Scientist: How can a small helical protein grip a surface that mixes greasy side chains, charges and exposed backbone, when every polar group it buries must give up water? The target is a DUF3168 domain-containing protein from Nocardiaceae, and the binder has 63 residues.

Target: MSEPLDFPDAELVTMALLDDLGWTCTALPDPAEWAKLGTIIAINRVGGGCDDGITDRALMSVVVVDATRPKAWATAAKVRCRILGAARSLAGGFLIDNTREEVGNTQEPDLAGDNRFVESSYWISFRAQ

Starting binder: RRRVGRMSPEVNRFLLRVVAILLGSPGFPSDVGFPEEIWEEAQRASGAELDELLRRVEEYAAR

Folding the sequences together gives this model.
Amino acid sequence: MSEPLDFPDAELVTMALLDDLGWTCTALPDPAEWAKLGTIIAINRVGGGCDDGITDRALMSVVVVDATRPKAWATAAKVRCRILGAARSLAGGFLIDNTREEVGNTQEPDLAGDNRFVESSYWISFRAQ
Amino acid sequence: RRRVGRMSPEVNRFLLRVVAILLGSPGFPSDVGFPEEIWEEAQRASGAELDELLRRVEEYAAR
């Protein structure tokens, strides 16, 4: 008798994959802590699912915030390379099946000058394990 | 790292924009503190309300 397998938590796996590139999170802590965080990498599952019962395909939103625009872009570029290179590798103790870019690194029109907010999205998939 | 599960994705994205604006202010955190009133309003806001709060954050950060 084998124990039932489950799909990994895509947010936790993605946090583990990116943890050495900055302060990874699914939500910000209390505002009193914000100035101390350094490079922020926020990760949220915003879509996807398991339509075939075999592969869970998660649409992941990734936002990088840093102290300057150049730093934010540099970190976002490292995030992109790390995610796109993660197919068939382990993160957080779980095997990532595949990765694919949905929306490349981009910034919204700037409301206040030097825009330090870079966002992107990726498909990251897993088998039950 | 931490999963903090209370805020909607929309509010969380707003707060990331707030952090990005504040980090860009030459006075933050020394001369420009966190806008407590705006934080409290954001907990109850959505859509266009959050867009307006973001504009207020920019005005706040410019003072």

Colleague: Every structure and binding outcome here is a computer prediction, not a measurement. Each candidate modifies the baseline, the best design so far. Edited residues are the binder's, and the partners they touch are the target's.

Scientist: In the first helix, Leu16 rests against target Leu28, Ala42, Val63, Val65 and Phe117, and Leu23 against Arg116. How does Leu16Met with Leu23Glu alter recognition?

Colleague: Predicted recognition worsens sharply. No reliable pose emerges, so contacts cannot tell us which edit is responsible.

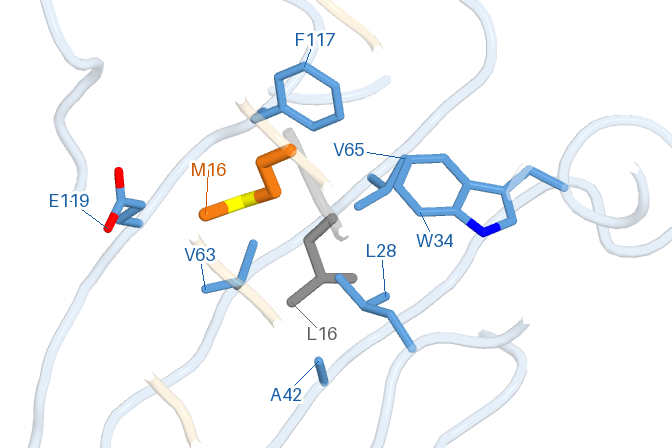
Leu16Met near target Leu28 and Phe117, with the old side chain gray, the new orange and target residues blue. In every panel, a dashed line is a polar contact in that particular model; the description keeps to bonds found in a majority of the models.

Scientist: Ala20, on that helix, touches target Phe117. Does Ala20Trp reduce binding?

Colleague: Yes, predicted binding falls greatly, leaving no dependable placement. The indole probably needs more room than exists here.

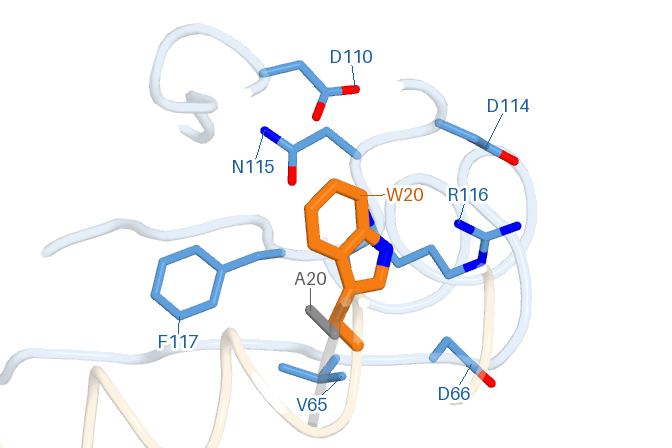
Ala20Trp overlaid on the earlier pose, near target Val65 and Phe117.

Scientist: Loop residue Arg2 grazes the target. Asn12 hydrogen-bonds to target Asn44 and the Thr26 and Leu28 backbone, while Arg17 pairs with Glu108. After Arg2His, Asn12Glu and Arg17Glu, does the binder attach better?

Colleague: No, it is expected to attach far less well, with no clear pose. Disrupted hydrogen bonds and repulsion from target Glu108 are both plausible causes.

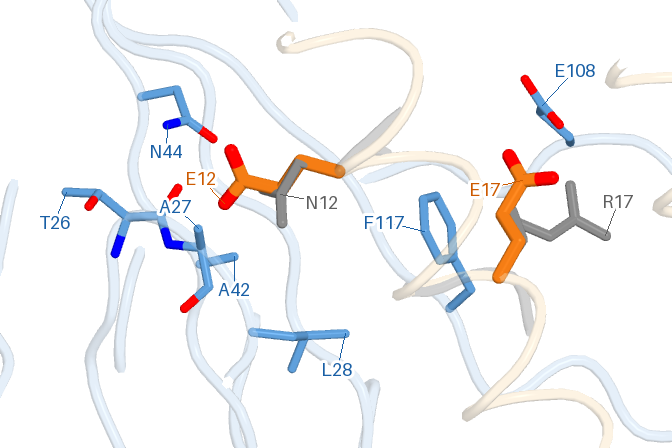
Asn12Glu and Arg17Glu overlaid on the earlier pose, near target Asn44 and Glu108.

Scientist: Leu23 leans on target Arg116. Would Leu23Arg bind any differently?

Colleague: Yes, more strongly in the prediction, and it becomes the baseline. Arg23 lies against target Val65 and Arg116 and hydrogen-bonds to the Gly38 backbone. Its long stem probably preserves packing while its tip reaches a polar partner.

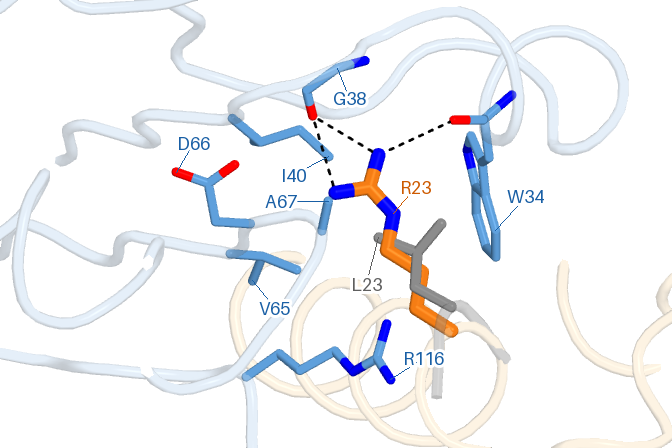
Leu23Arg near target Gly38, Val65 and Arg116.

Scientist: Back at Ala20, beside target Phe117, how does Ala20Phe look?

Colleague: Very poor: computed binding collapses and the pose is uncertain. As with tryptophan, crowding seems likely.

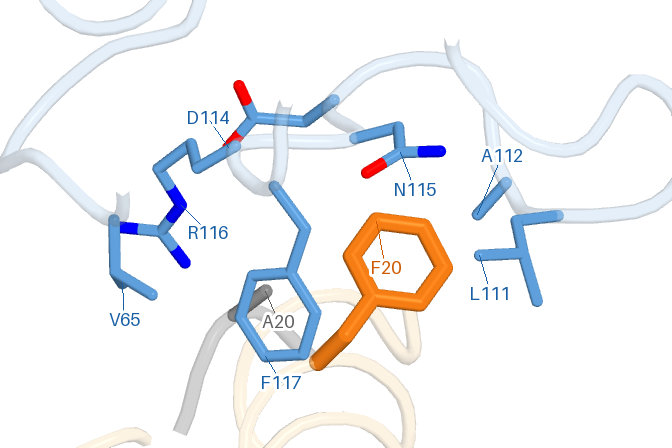
Ala20Phe near target Val65, Arg116 and Phe117.

Scientist: Loop residue Arg3 pairs with target Asp19 and touches Trp23 and Cys25. Glu36, in the second helix, skims Pro31. How does Arg3Tyr with Glu36Arg alter recognition?

Colleague: Predicted recognition improves, and both carry forward. Tyr3 lies against target Trp23, Cys25, Ala27 and Pro29, with backbone hydrogen bonds to Thr24 and Thr26. Arg36 forms a salt bridge with Asp30. Broader packing, charge pairing or both could explain the gain.

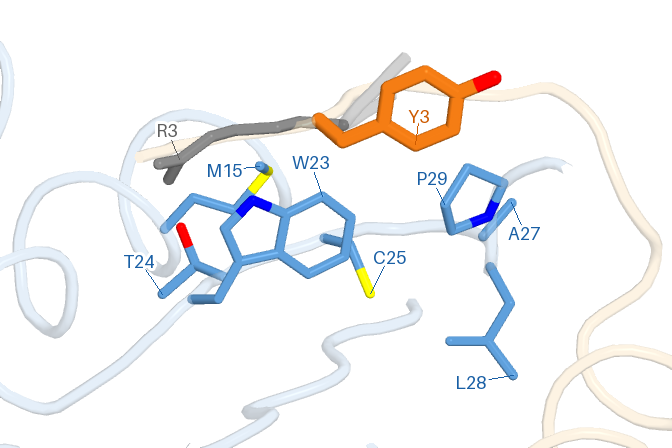
Arg3Tyr near target Trp23, Cys25 and Pro29.

Scientist: Arg23 now bonds to the target backbone at Gly38 and Asp66, Gly24 grazes Arg116, and loop residue Phe28 touches Trp34 and Ala35. Do Arg23Lys, Gly24Ser and Phe28Met reduce binding?

Colleague: Yes, they reduce predicted binding. Met28 keeps the same partners and Ser24 makes little contact, but Lys23 trades those two backbone partners for target Leu37. Lysine may be unable to reproduce arginine's spread of hydrogen bonds, though that edit isn't isolated.

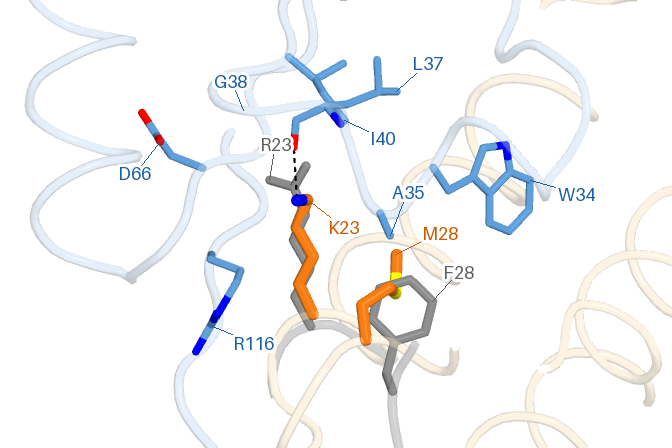
Arg23Lys and Phe28Met near target Trp34, Leu37 and Gly38.

Scientist: Leu16 occupies its hydrophobic patch, and Ala20 now touches target Val65 and Arg116. After Leu16Met and Ala20Glu, is attachment better?

Colleague: No, modelled attachment is much weaker, without a trustworthy pose. Burying glutamate in a tight space could be costly, but methionine may contribute too.

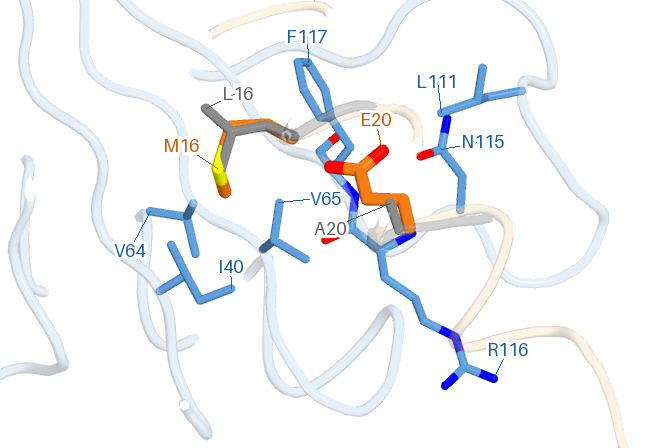
Leu16Met and Ala20Glu overlaid on the earlier pose, near target Val65 and Phe117.

Scientist: Asn12 bonds to the target backbone, and Pro35, in the second helix, touches Pro31 and Trp34. Would Asn12Arg with Pro35Phe bind differently?

Colleague: Yes, far more weakly, by prediction. Phe35 keeps proline's partners. Arg12 still bonds to target Asn44 but loses the Thr26 and Leu28 backbone bonds, which probably suit a short amide better.

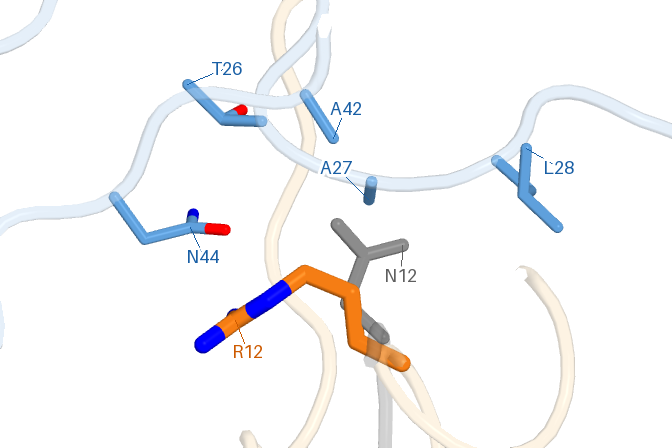
Asn12Arg near target Thr26, Leu28 and Asn44.

Scientist: Leu16 still fills its patch, Val19 touches target Trp34, and Glu58, in the third helix, has no steady partner. How do Leu16Ala, Val19Ile and Glu58Arg look?

Colleague: Promising: predicted binding improves, and all three enter the baseline. Ala16 touches only target Phe117, but Ile19 reaches Leu28, Trp34 and Ile40, and Arg58 pairs with Asp110. The larger isoleucine may offset the smaller alanine, while arginine adds attraction to an acidic loop.

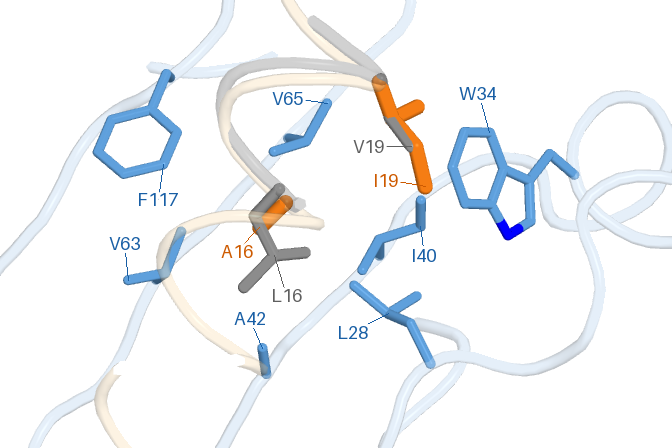
Leu16Ala and Val19Ile near target Leu28, Trp34, Ile40 and Phe117.

Scientist: Loop residue Val4 brushes target Thr26. How does Val4Tyr alter recognition?

Colleague: Predicted recognition is essentially unchanged, so valine stays. Tyr4 hydrogen-bonds to target Asp9 and touches Leu12, Met15 and Thr26. These added contacts don't explain the flat result.

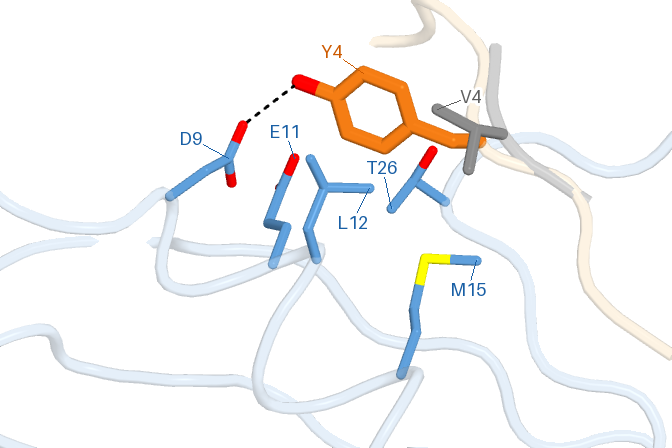
Val4Tyr near target Asp9, Leu12 and Met15.

Scientist: Ile19 meets target Leu28, Trp34 and Ile40, Leu22 touches Trp34, and Phe28 touches Ala35. Do Ile19Tyr, Leu22Tyr and Phe28Met reduce binding?

Colleague: Yes, computed binding drops. Tyr19 gains target Leu37, Val65 and a Gly38 backbone bond but leaves Leu28. Tyr22 stays on Trp34, while Met28 loses steady contact. The rings may disturb neighbouring packing, since binder Leu15 also loses target Trp34.

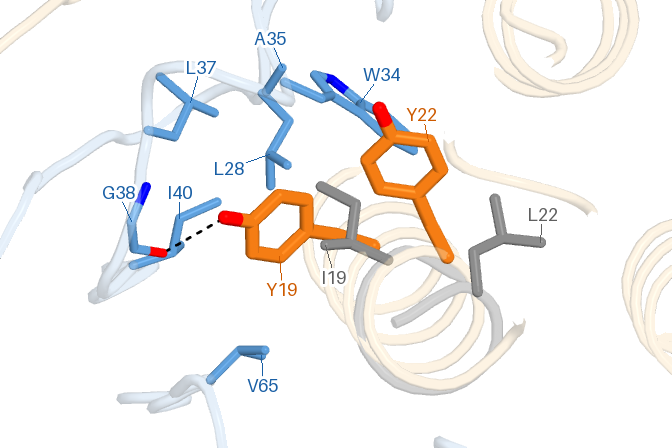
Ile19Tyr and Leu22Tyr near target Trp34, Leu37 and Ile40.

Scientist: Ala16 touches target Phe117, and Ile19 spans Leu28, Trp34 and Ile40. Trp39, in the second helix, covers Pro29, Asp30, Pro31 and Trp34 and bonds to nearby backbone. After Ala16Leu, Ile19Val and Trp39Tyr, is attachment better?

Colleague: No, it is predicted to be about as before, and the baseline stands. Leu16 regains its patch, Val19 reaches only target Trp34, and Tyr39 loses Trp34 and the backbone bonds. Gains and losses may cancel.

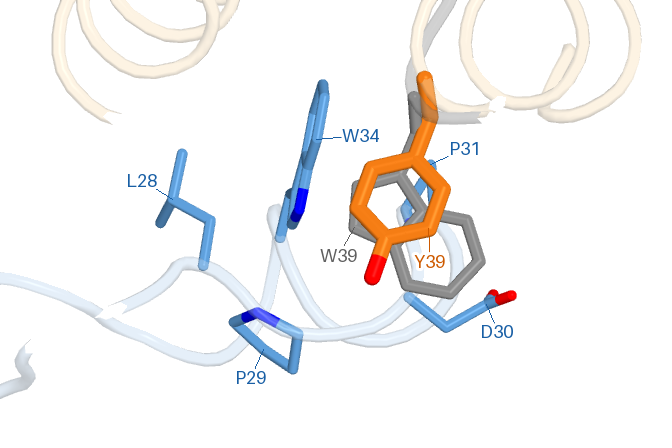
Trp39Tyr near target Pro29, Pro31 and Trp34.

Scientist: Arg2 skims target Met15, Asp19 and Thr24, while Ile19 sits among its hydrophobic partners. Would Arg2Pro with Ile19Pro bind differently?

Colleague: Yes, much more weakly in the model, with no settled pose. Proline lacks the backbone hydrogen a helix needs, so Pro19 is the likelier culprit.

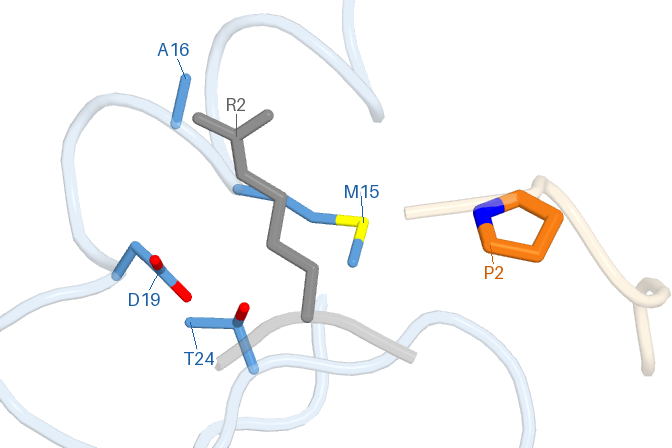
Arg2Pro overlaid on the earlier pose, near target Met15 and Asp19.

Scientist: Ala16 and Ile19 make nonpolar contacts, and Arg58 pairs with target Asp110. How do Ala16Ser, Ile19Asn and Arg58Tyr look?

Colleague: Poor: predicted binding deteriorates severely, and the binder cannot be reliably placed. Polar groups probably suit the greasy patch badly, and tyrosine cannot supply the salt bridge.

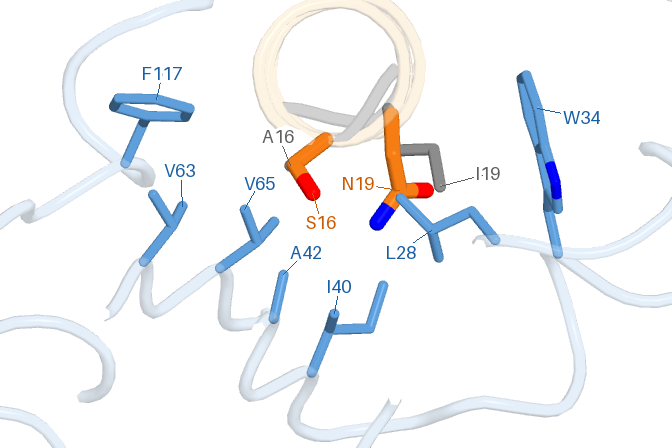
Ile19Asn and Ala16Ser overlaid on the earlier pose, near target Trp34 and Phe117.

Scientist: Ala16 touches target Phe117, Ala20 meets Val65, Arg116 and Phe117, and Phe28 touches Ala35. How do Ala16Tyr, Ala20Gly and Phe28Ala alter recognition?

Colleague: Predicted recognition worsens greatly. Tyr16 packs widely and bonds to target Asn44 and the Thr26 and Ala27 backbone, but binder Asn12 loses its bonds to Leu28 and Asn44. Gly20 and Ala28 make little contact. Tyrosine may displace asparagine while the smaller residues surrender packing.

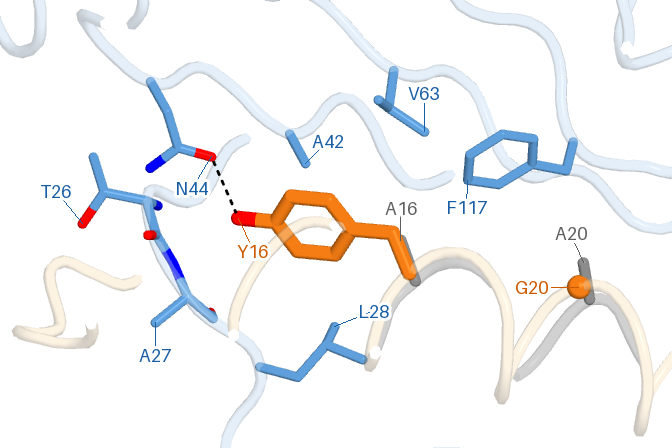
Ala16Tyr and Ala20Gly near target Leu28, Asn44 and Phe117.

Scientist: Pro9, early in the first helix, touches target Asn44 and Val46. Loop residue Pro29 touches Ala35, and Arg58 pairs with Asp110. Do Pro9Leu, Pro29Val and Arg58Asn reduce binding?

Colleague: Yes, expected binding declines. Leu9 keeps the same partners, but Val29 and Asn58 have no lasting ones. Losing the salt bridge or the prolines' rigidity could be responsible.

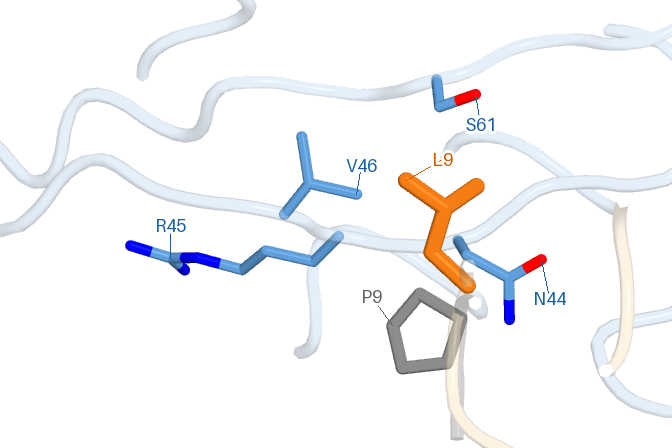
Pro9Leu near target Asn44 and Val46.

Scientist: Which design comes out best?

Colleague: The one carrying Arg3Tyr, Leu16Ala, Val19Ile, Leu23Arg, Glu36Arg and Glu58Arg, which is predicted to bind far better than the start: RRYVGRMSPEVNRFLARVIAILRGSPGFPSDVGFPREIWEEAQRASGAELDELLRRVREYAAR

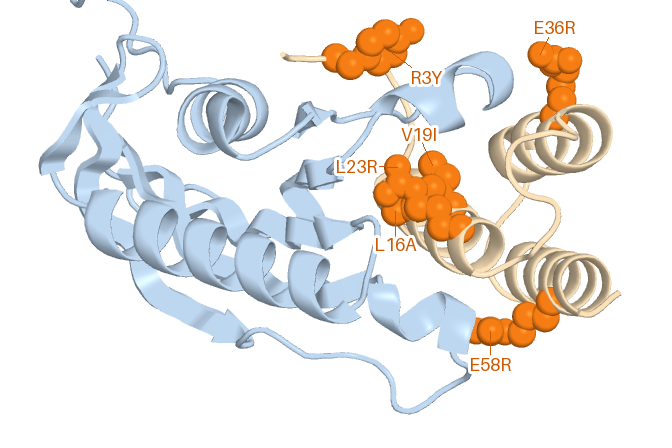
The final complex, with the target pale blue, the binder pale orange and side chains differing from the start as orange spheres.

Scientist: What does this target want from a binder?

Colleague: The predictions favor a first helix with a nonpolar face. Binder Leu15, Val18, Ile19 and Leu22 gather around target Trp34, joined by Pro35 and Trp39 from the second helix. Binder positions 16 and 19 accept alanine with isoleucine or leucine with valine, while position 20 prefers alanine.

Around that core, they favor binder Asn12 and Arg23 for hydrogen bonds to target backbone, and arginines at 13, 17, 36 and 58 facing target acids. They argue most directly against large rings at binder position 20. Evidence from combined edits also cautions against replacing Asn12, putting asparagine or proline at 19, or adding glutamate to the first helix's binding face.